Researcher: The binder covers a surface of HicB, a Paenibacillaceae protein annotated as a pilus assembly protein, where strands and loops run alongside helices. It is a 73-residue minibinder that makes contact through its first and third helices.

Target: MSKKDVYRFWALLDTADEGISVRFPDLPGCLTSGDSAEEAYAAAREALEGFLYVMEQDGDSIPAPSPLDVILAQADVGEAACDVQVYMPVVREAMENKAVKKTLSVPKWLNDAAESQHLNFSQVLQEGLKRNLGIDNQRV

Starting binder: ESELERWFPFALRYAKHLIRNSDGRHRKAAEKLIEELEELYDMAGKLSRREVIRRLSKAMRPIQAFFRELRRQ

The predicted pose of the binder on its target:
């Protein structure tokens, strides 16, 4: 299976009580809510982005979206369908650039020397990793 | 009924994924959320399908806010 840049899924918005519940019939577990229609739609987009990202990271198959008539057949009274589209490269870039904490051991003499020079351990590590991976092109 | 069996595993895995990718500051909040989801699963046979979905939808809000925070940094 290959990653796609764009995904579109129908959400069902339920206004039964206070707030609006959002579910994606094609993606069980992709749920959220908002206090208004505007908030619920924004939440739906963010929930879909996060859910698909996790599915991609876990290697899960992302199903094809159902057509609207299939979605409406699953709707409860009082639910409205909403077309939600996401662009995953933006999500992946944001998550891939996030710092990841690593616990490392360094010999004391080397640690003390590096600290005395006020070296940024994280920056030095990243430069070393990029060099060993052949990924030092951001500084062209 | 069987819809619930589809919803819970994904929600739980999503929460666990966020815990693995967060600092310790948010870990307790995420663990508490997992406990709430498991508790709701145990009660699901006593609630209507619509009520279960409503409670799940609200329970997922903190996870989503957590994901939004991760994306900003």

Modeller: That surface has a largely nonpolar middle, including target L31, F51 and V54, with acidic residues around it. All structures and binding effects here are computed, not measured. Each mutant is compared with the incumbent, the best binder so far.

Researcher: Take S57L+Q73M. Binder S57 rests on target S21 and T32, while Q73 only grazes target K98 and A99.

Modeller: The pair is predicted to impair binding. No reliable pose emerges, so contacts cannot explain the loss or assign it to either replacement.

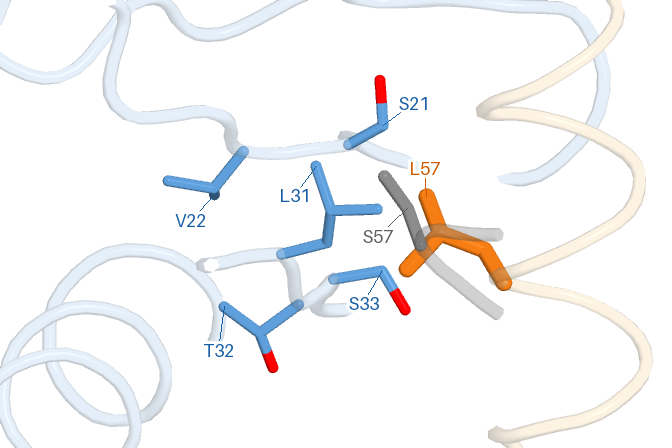
S57L near target S21, L31 and T32, with the old side chain gray, the new one orange and target residues blue. Each close-up shows one of several predicted models, with close polar atoms joined by dashes; only those that persist from model to model count as bonds in the text.

Researcher: What about F10L+L56I? F10 lies against target P28 and F51, and L56 against target L31.

Modeller: Predicted affinity holds steady. L10 keeps P28 but loses F51, and I56 still meets L31. These other hydrophobic shapes seem acceptable, but the starting binder remains the incumbent.

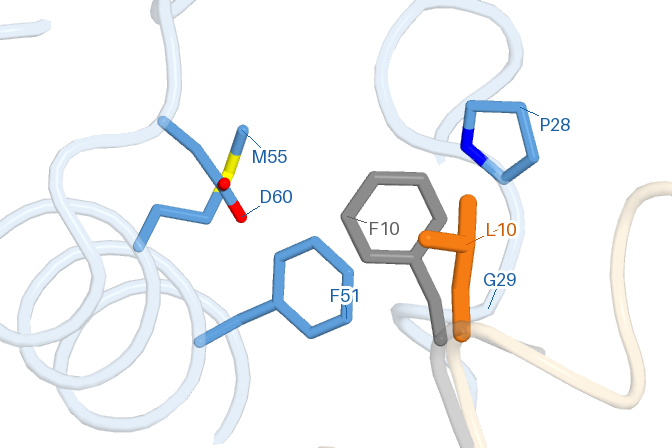
F10L beside target P28 and F51.

Researcher: In R54G+L70I, R54 forms a salt bridge with target D17, and L70 contacts target M95 and K98.

Modeller: Little changes in predicted binding. Glycine gives up the bridge, while I70 keeps both partners and adds target A94. The bridge may be dispensable, unless the isoleucine compensates.

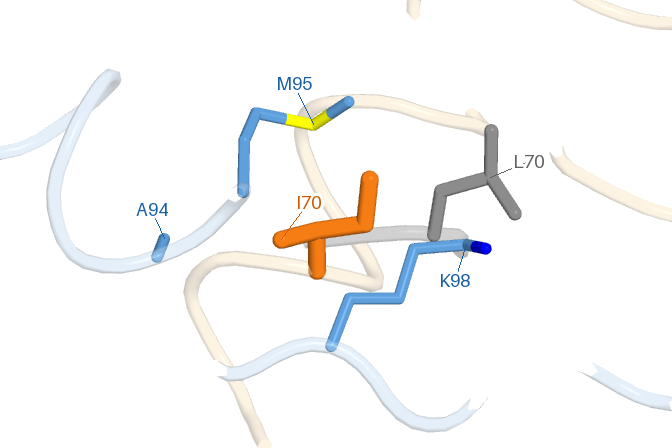
L70I among target A94, M95 and K98.

Researcher: And F10S+S57I, replacing the ring on target P28 and F51 and the serine on target S21 and T32?

Modeller: Predicted affinity stays level. S10 hydrogen-bonds to the P28 backbone, and I57 spreads onto target L31 and S33, while binder R61 loses its bridge to target D35. Gains and losses may cancel, but position 57 can apparently hold a larger residue.

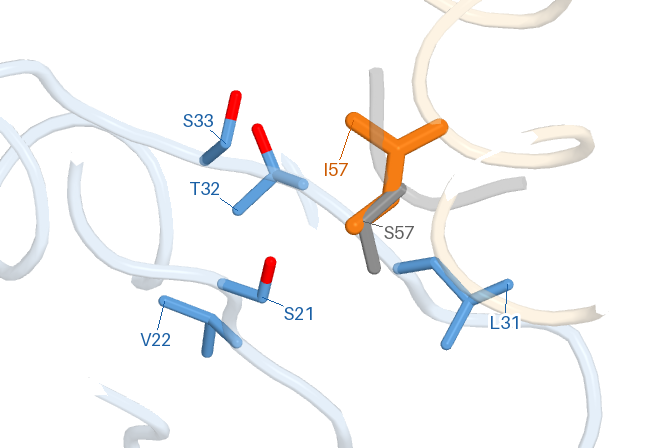
S57I against target S21, L31, T32 and S33.

Researcher: Consider R49M+R50K. R49 pairs with target D76, close to the like-charged target R23. R50 pairs with target D14 and hydrogen-bonds to the target's V77 backbone.

Modeller: Predicted affinity falls. M49 finds no lasting partner, K50 keeps only D14, and binder R54 loses target D17. These acidic surroundings probably suit arginine, whose broad charged tip can hold several partners.

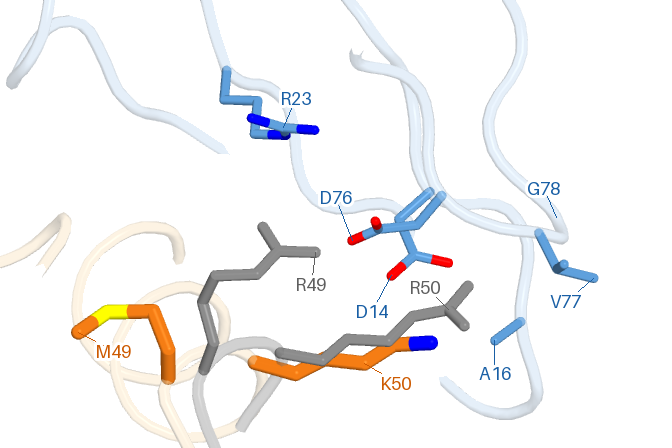
R49M+R50K near target D14, R23, D76 and V77.

Researcher: How does R6E+R68Y fare? R6 brushes target P25 and P28, and R68 forms a salt bridge with target E46.

Modeller: It is neutral for predicted binding. E6 settles on P28, and Y68 leans on E46 without a bridge, suggesting that position 68 need not be charged.

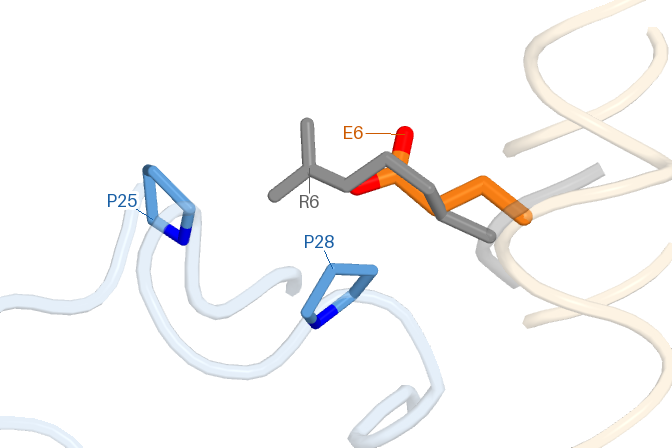
R6E beside target P25 and P28.

Researcher: Then R13K+L70A. R13 bridges to target D58 and D60, and L70 sits on target M95 and K98.

Modeller: Predicted binding is about the same. K13 scarcely reaches the aspartates, and A70 keeps only M95. Neither set of contacts looks essential in this setting.

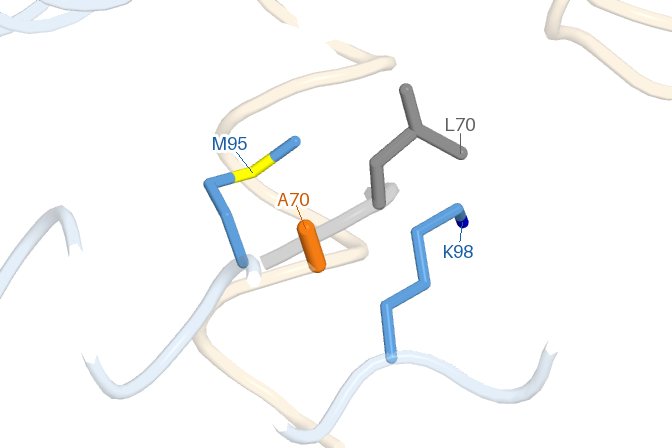
L70A near target M95 and K98.

Researcher: What of L56I+R71Y? L56 touches target L31, and R71 pairs with target E49.

Modeller: Again, predicted affinity hardly moves. I56 keeps L31, and Y71 lies across target E49, V91, A94 and M95, so packing may offset the lost charge pair. The starting binder is still the incumbent.

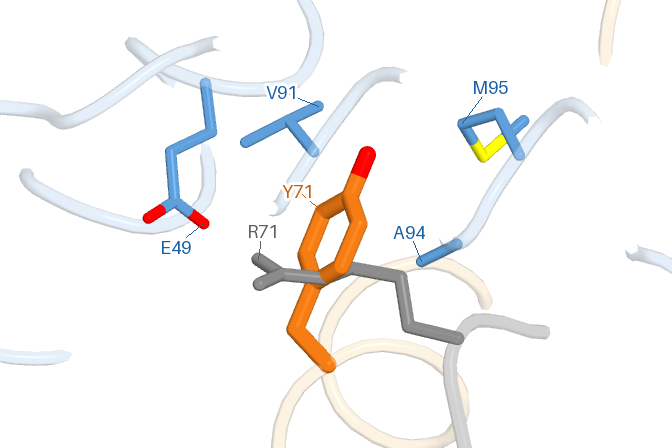
R71Y by target E49, V91, A94 and M95, with the old binder overlaid on the new pose.

Researcher: Try H17F+R61A. H17 contacts target V54 and Q57. R61 hydrogen-bonds to target S33 and bridges to target D35.

Modeller: This mutant is predicted to improve binding and becomes the incumbent. F17 meets target Y53, V54 and M95, while A61 just skims target T32 and S33. A nonpolar ring plausibly suits that hydrophobic patch better than histidine, though removing the arginine could also contribute.

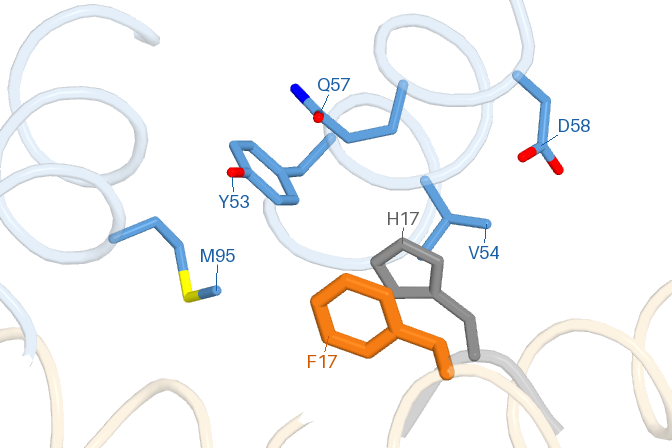
H17F against target Y53, V54 and M95.

Researcher: On that background, R13N+N21W? R13 still bridges to target D58 and D60. Binder N21 touches target M95, and its backbone hydrogen-bonds to target K98.

Modeller: There is no real shift in predicted affinity. N13 loses the bridges, and W21 keeps M95 without the hydrogen bond. Those polar links again seem expendable.

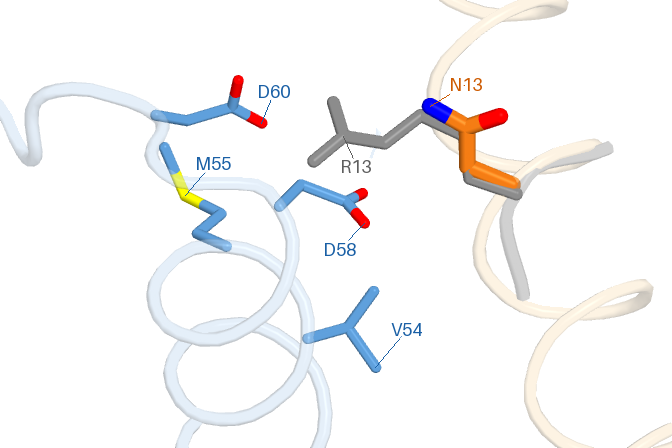
R13N near target V54, D58 and D60.

Researcher: What happens with R54E+L70N? R54 pairs with target D17, and L70 covers target A94, M95 and K98.

Modeller: These replacements are predicted to impair binding. E54 gains a hydrogen bond to the D17 backbone but puts like charges together, and polar N70 loses A94. Since glycine was tolerated at 54, repulsion or polarity beside M95 is a likelier cause than the missing bridge.

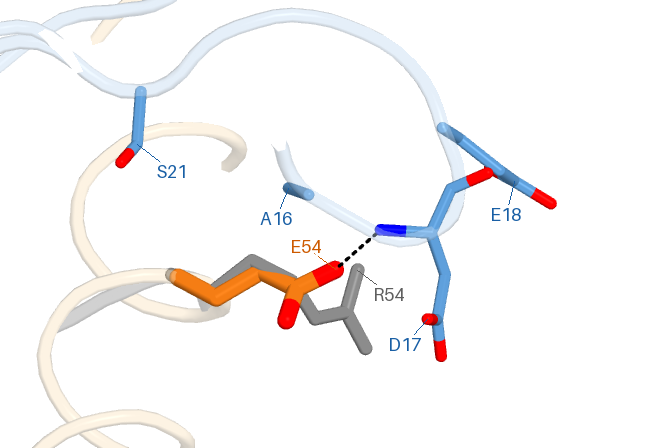
R54E next to target A16, D17 and E18.

Researcher: And R6I+R13H? R6 now rests on target P28, with R13 bridging to target D58 and D60.

Modeller: Here predicted affinity falls. I6 stays on P28, and H13 hydrogen-bonds to D58 without either bridge. Asparagine also lost those bridges at no apparent cost, so the contacts leave this result unexplained.

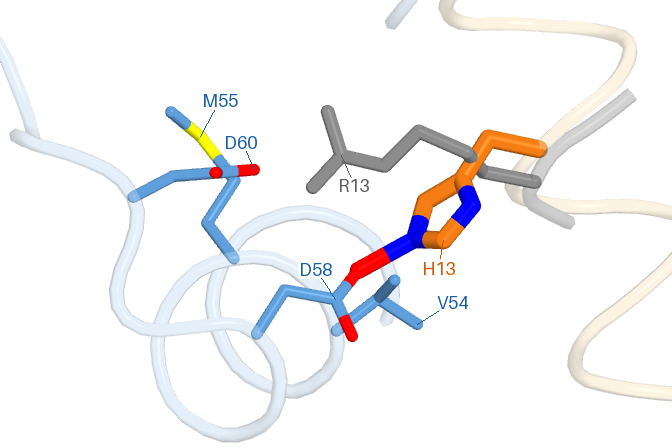
R13H beside target D58 and D60.

Researcher: Take L70A+R71H. L70 lies on target A94, M95 and K98, while R71 bridges to target E49 and touches target V90.

Modeller: The combination is predicted to impair binding. A70 hardly reaches its neighbours, H71 keeps only V90, and binder F67 loses target V91. Alanine at 70 was tolerated earlier, so the fault may lie with histidine or with weakening both positions together.

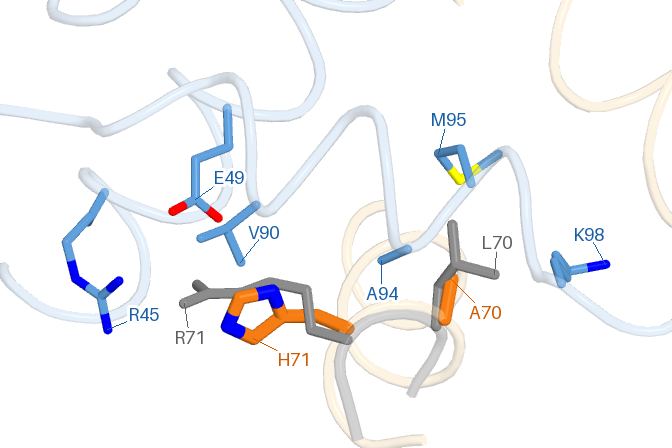
L70A+R71H near target E49, V90, A94 and M95.

Researcher: How about E51I+F67Y? Binder E51 is near the like-charged target D17, and F67 nestles against target G50, Y53 and V91.

Modeller: Predicted affinity falls. I51 has no consistent contact. Y67 hydrogen-bonds to target E49 and reaches target E46 but leaves Y53. The hydroxyl may draw the ring from a better nonpolar seat, though I51 could share the blame.

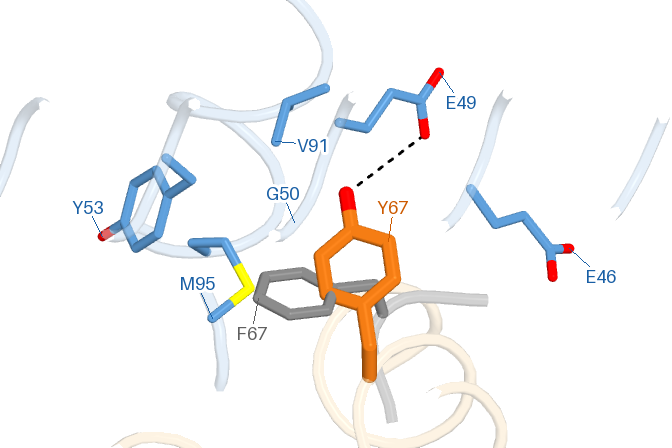
F67Y among target E46, E49, Y53 and V91.

Researcher: Now Q64N+R68Q. In the incumbent, Q64 touches target A47 and R68 pairs with target E46.

Modeller: Predicted affinity rises, making this the incumbent. N64 hydrogen-bonds to target T32 and the target's L31 backbone while touching E46 and A47. Q68 stays on E46 and hydrogen-bonds to target E49. The shorter amide at 64 may fit the strand better, but the two effects cannot be separated.

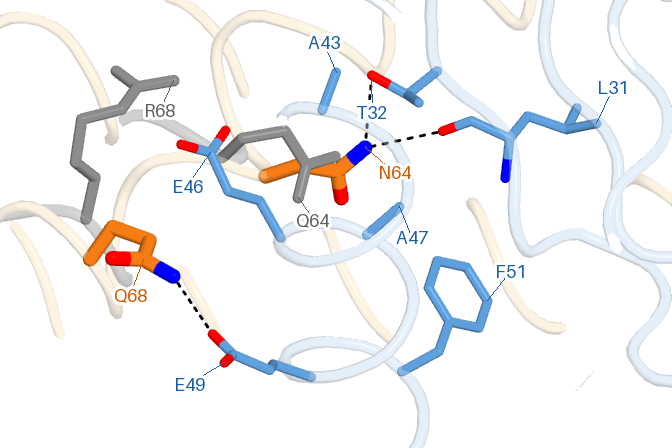
Q64N+R68Q near target L31, T32, E46 and E49.

Researcher: And W7N+S57A? W7 lies on target R23, P28 and L31. S57 contacts target S21 and T32, hydrogen-bonding to the T32 backbone.

Modeller: This pair is predicted to improve binding and is kept. N7 hydrogen-bonds to the target's G29 backbone and retains L31, while A57 simply rests on T32. Smaller side chains may let the helices sit more snugly, although isoleucine was also accommodated at 57 and neither replacement appears alone.

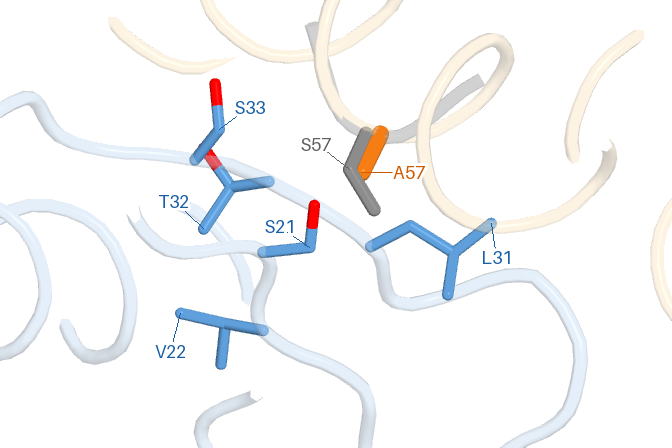
S57A beside target S21 and T32.

Researcher: Which design is best overall?

Modeller: The one carrying W7N+H17F+S57A+R61A+Q64N+R68Q. Its predicted binding is far better than the starting binder's, and its modelled interface is confident.

Final binder: ESELERNFPFALRYAKFLIRNSDGRHRKAAEKLIEELEELYDMAGKLSRREVIRRLAKAMAPINAFFQELRRQ

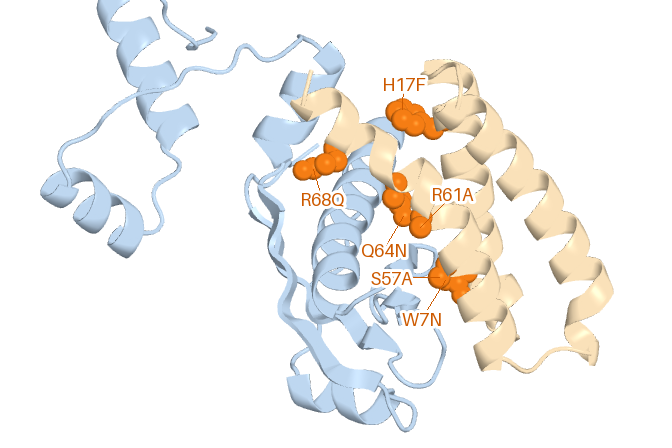
The final complex, with the target pale blue, the binder pale orange and side chains that differ from the start as orange spheres.

Researcher: What does this target want from a binder?

Modeller: The predictions favor a hydrophobic centre: binder F17 and F67 around target Y53, supported by F10 and Y14 near target V54, L56 and M60 on target L31, and a nonpolar residue at 70 by target M95. They favor asparagines at binder 7 and 64 to reach the backbone at target G29 and L31, alanines at 57 and 61 over target T32, and glutamine at 68 beside target E46. Arginines at binder 49 and 50 suit target D76 and D14, whereas the salt bridges from 13, 61 and 68 look dispensable.

Because replacements came in pairs, each preference is an inference. With that caution, the predictions argue against replacing both R49 and R50, placing an acid at 54 beside target D17, adding a hydroxyl at 67 or a polar residue at 70, and trimming 70 and 71 together.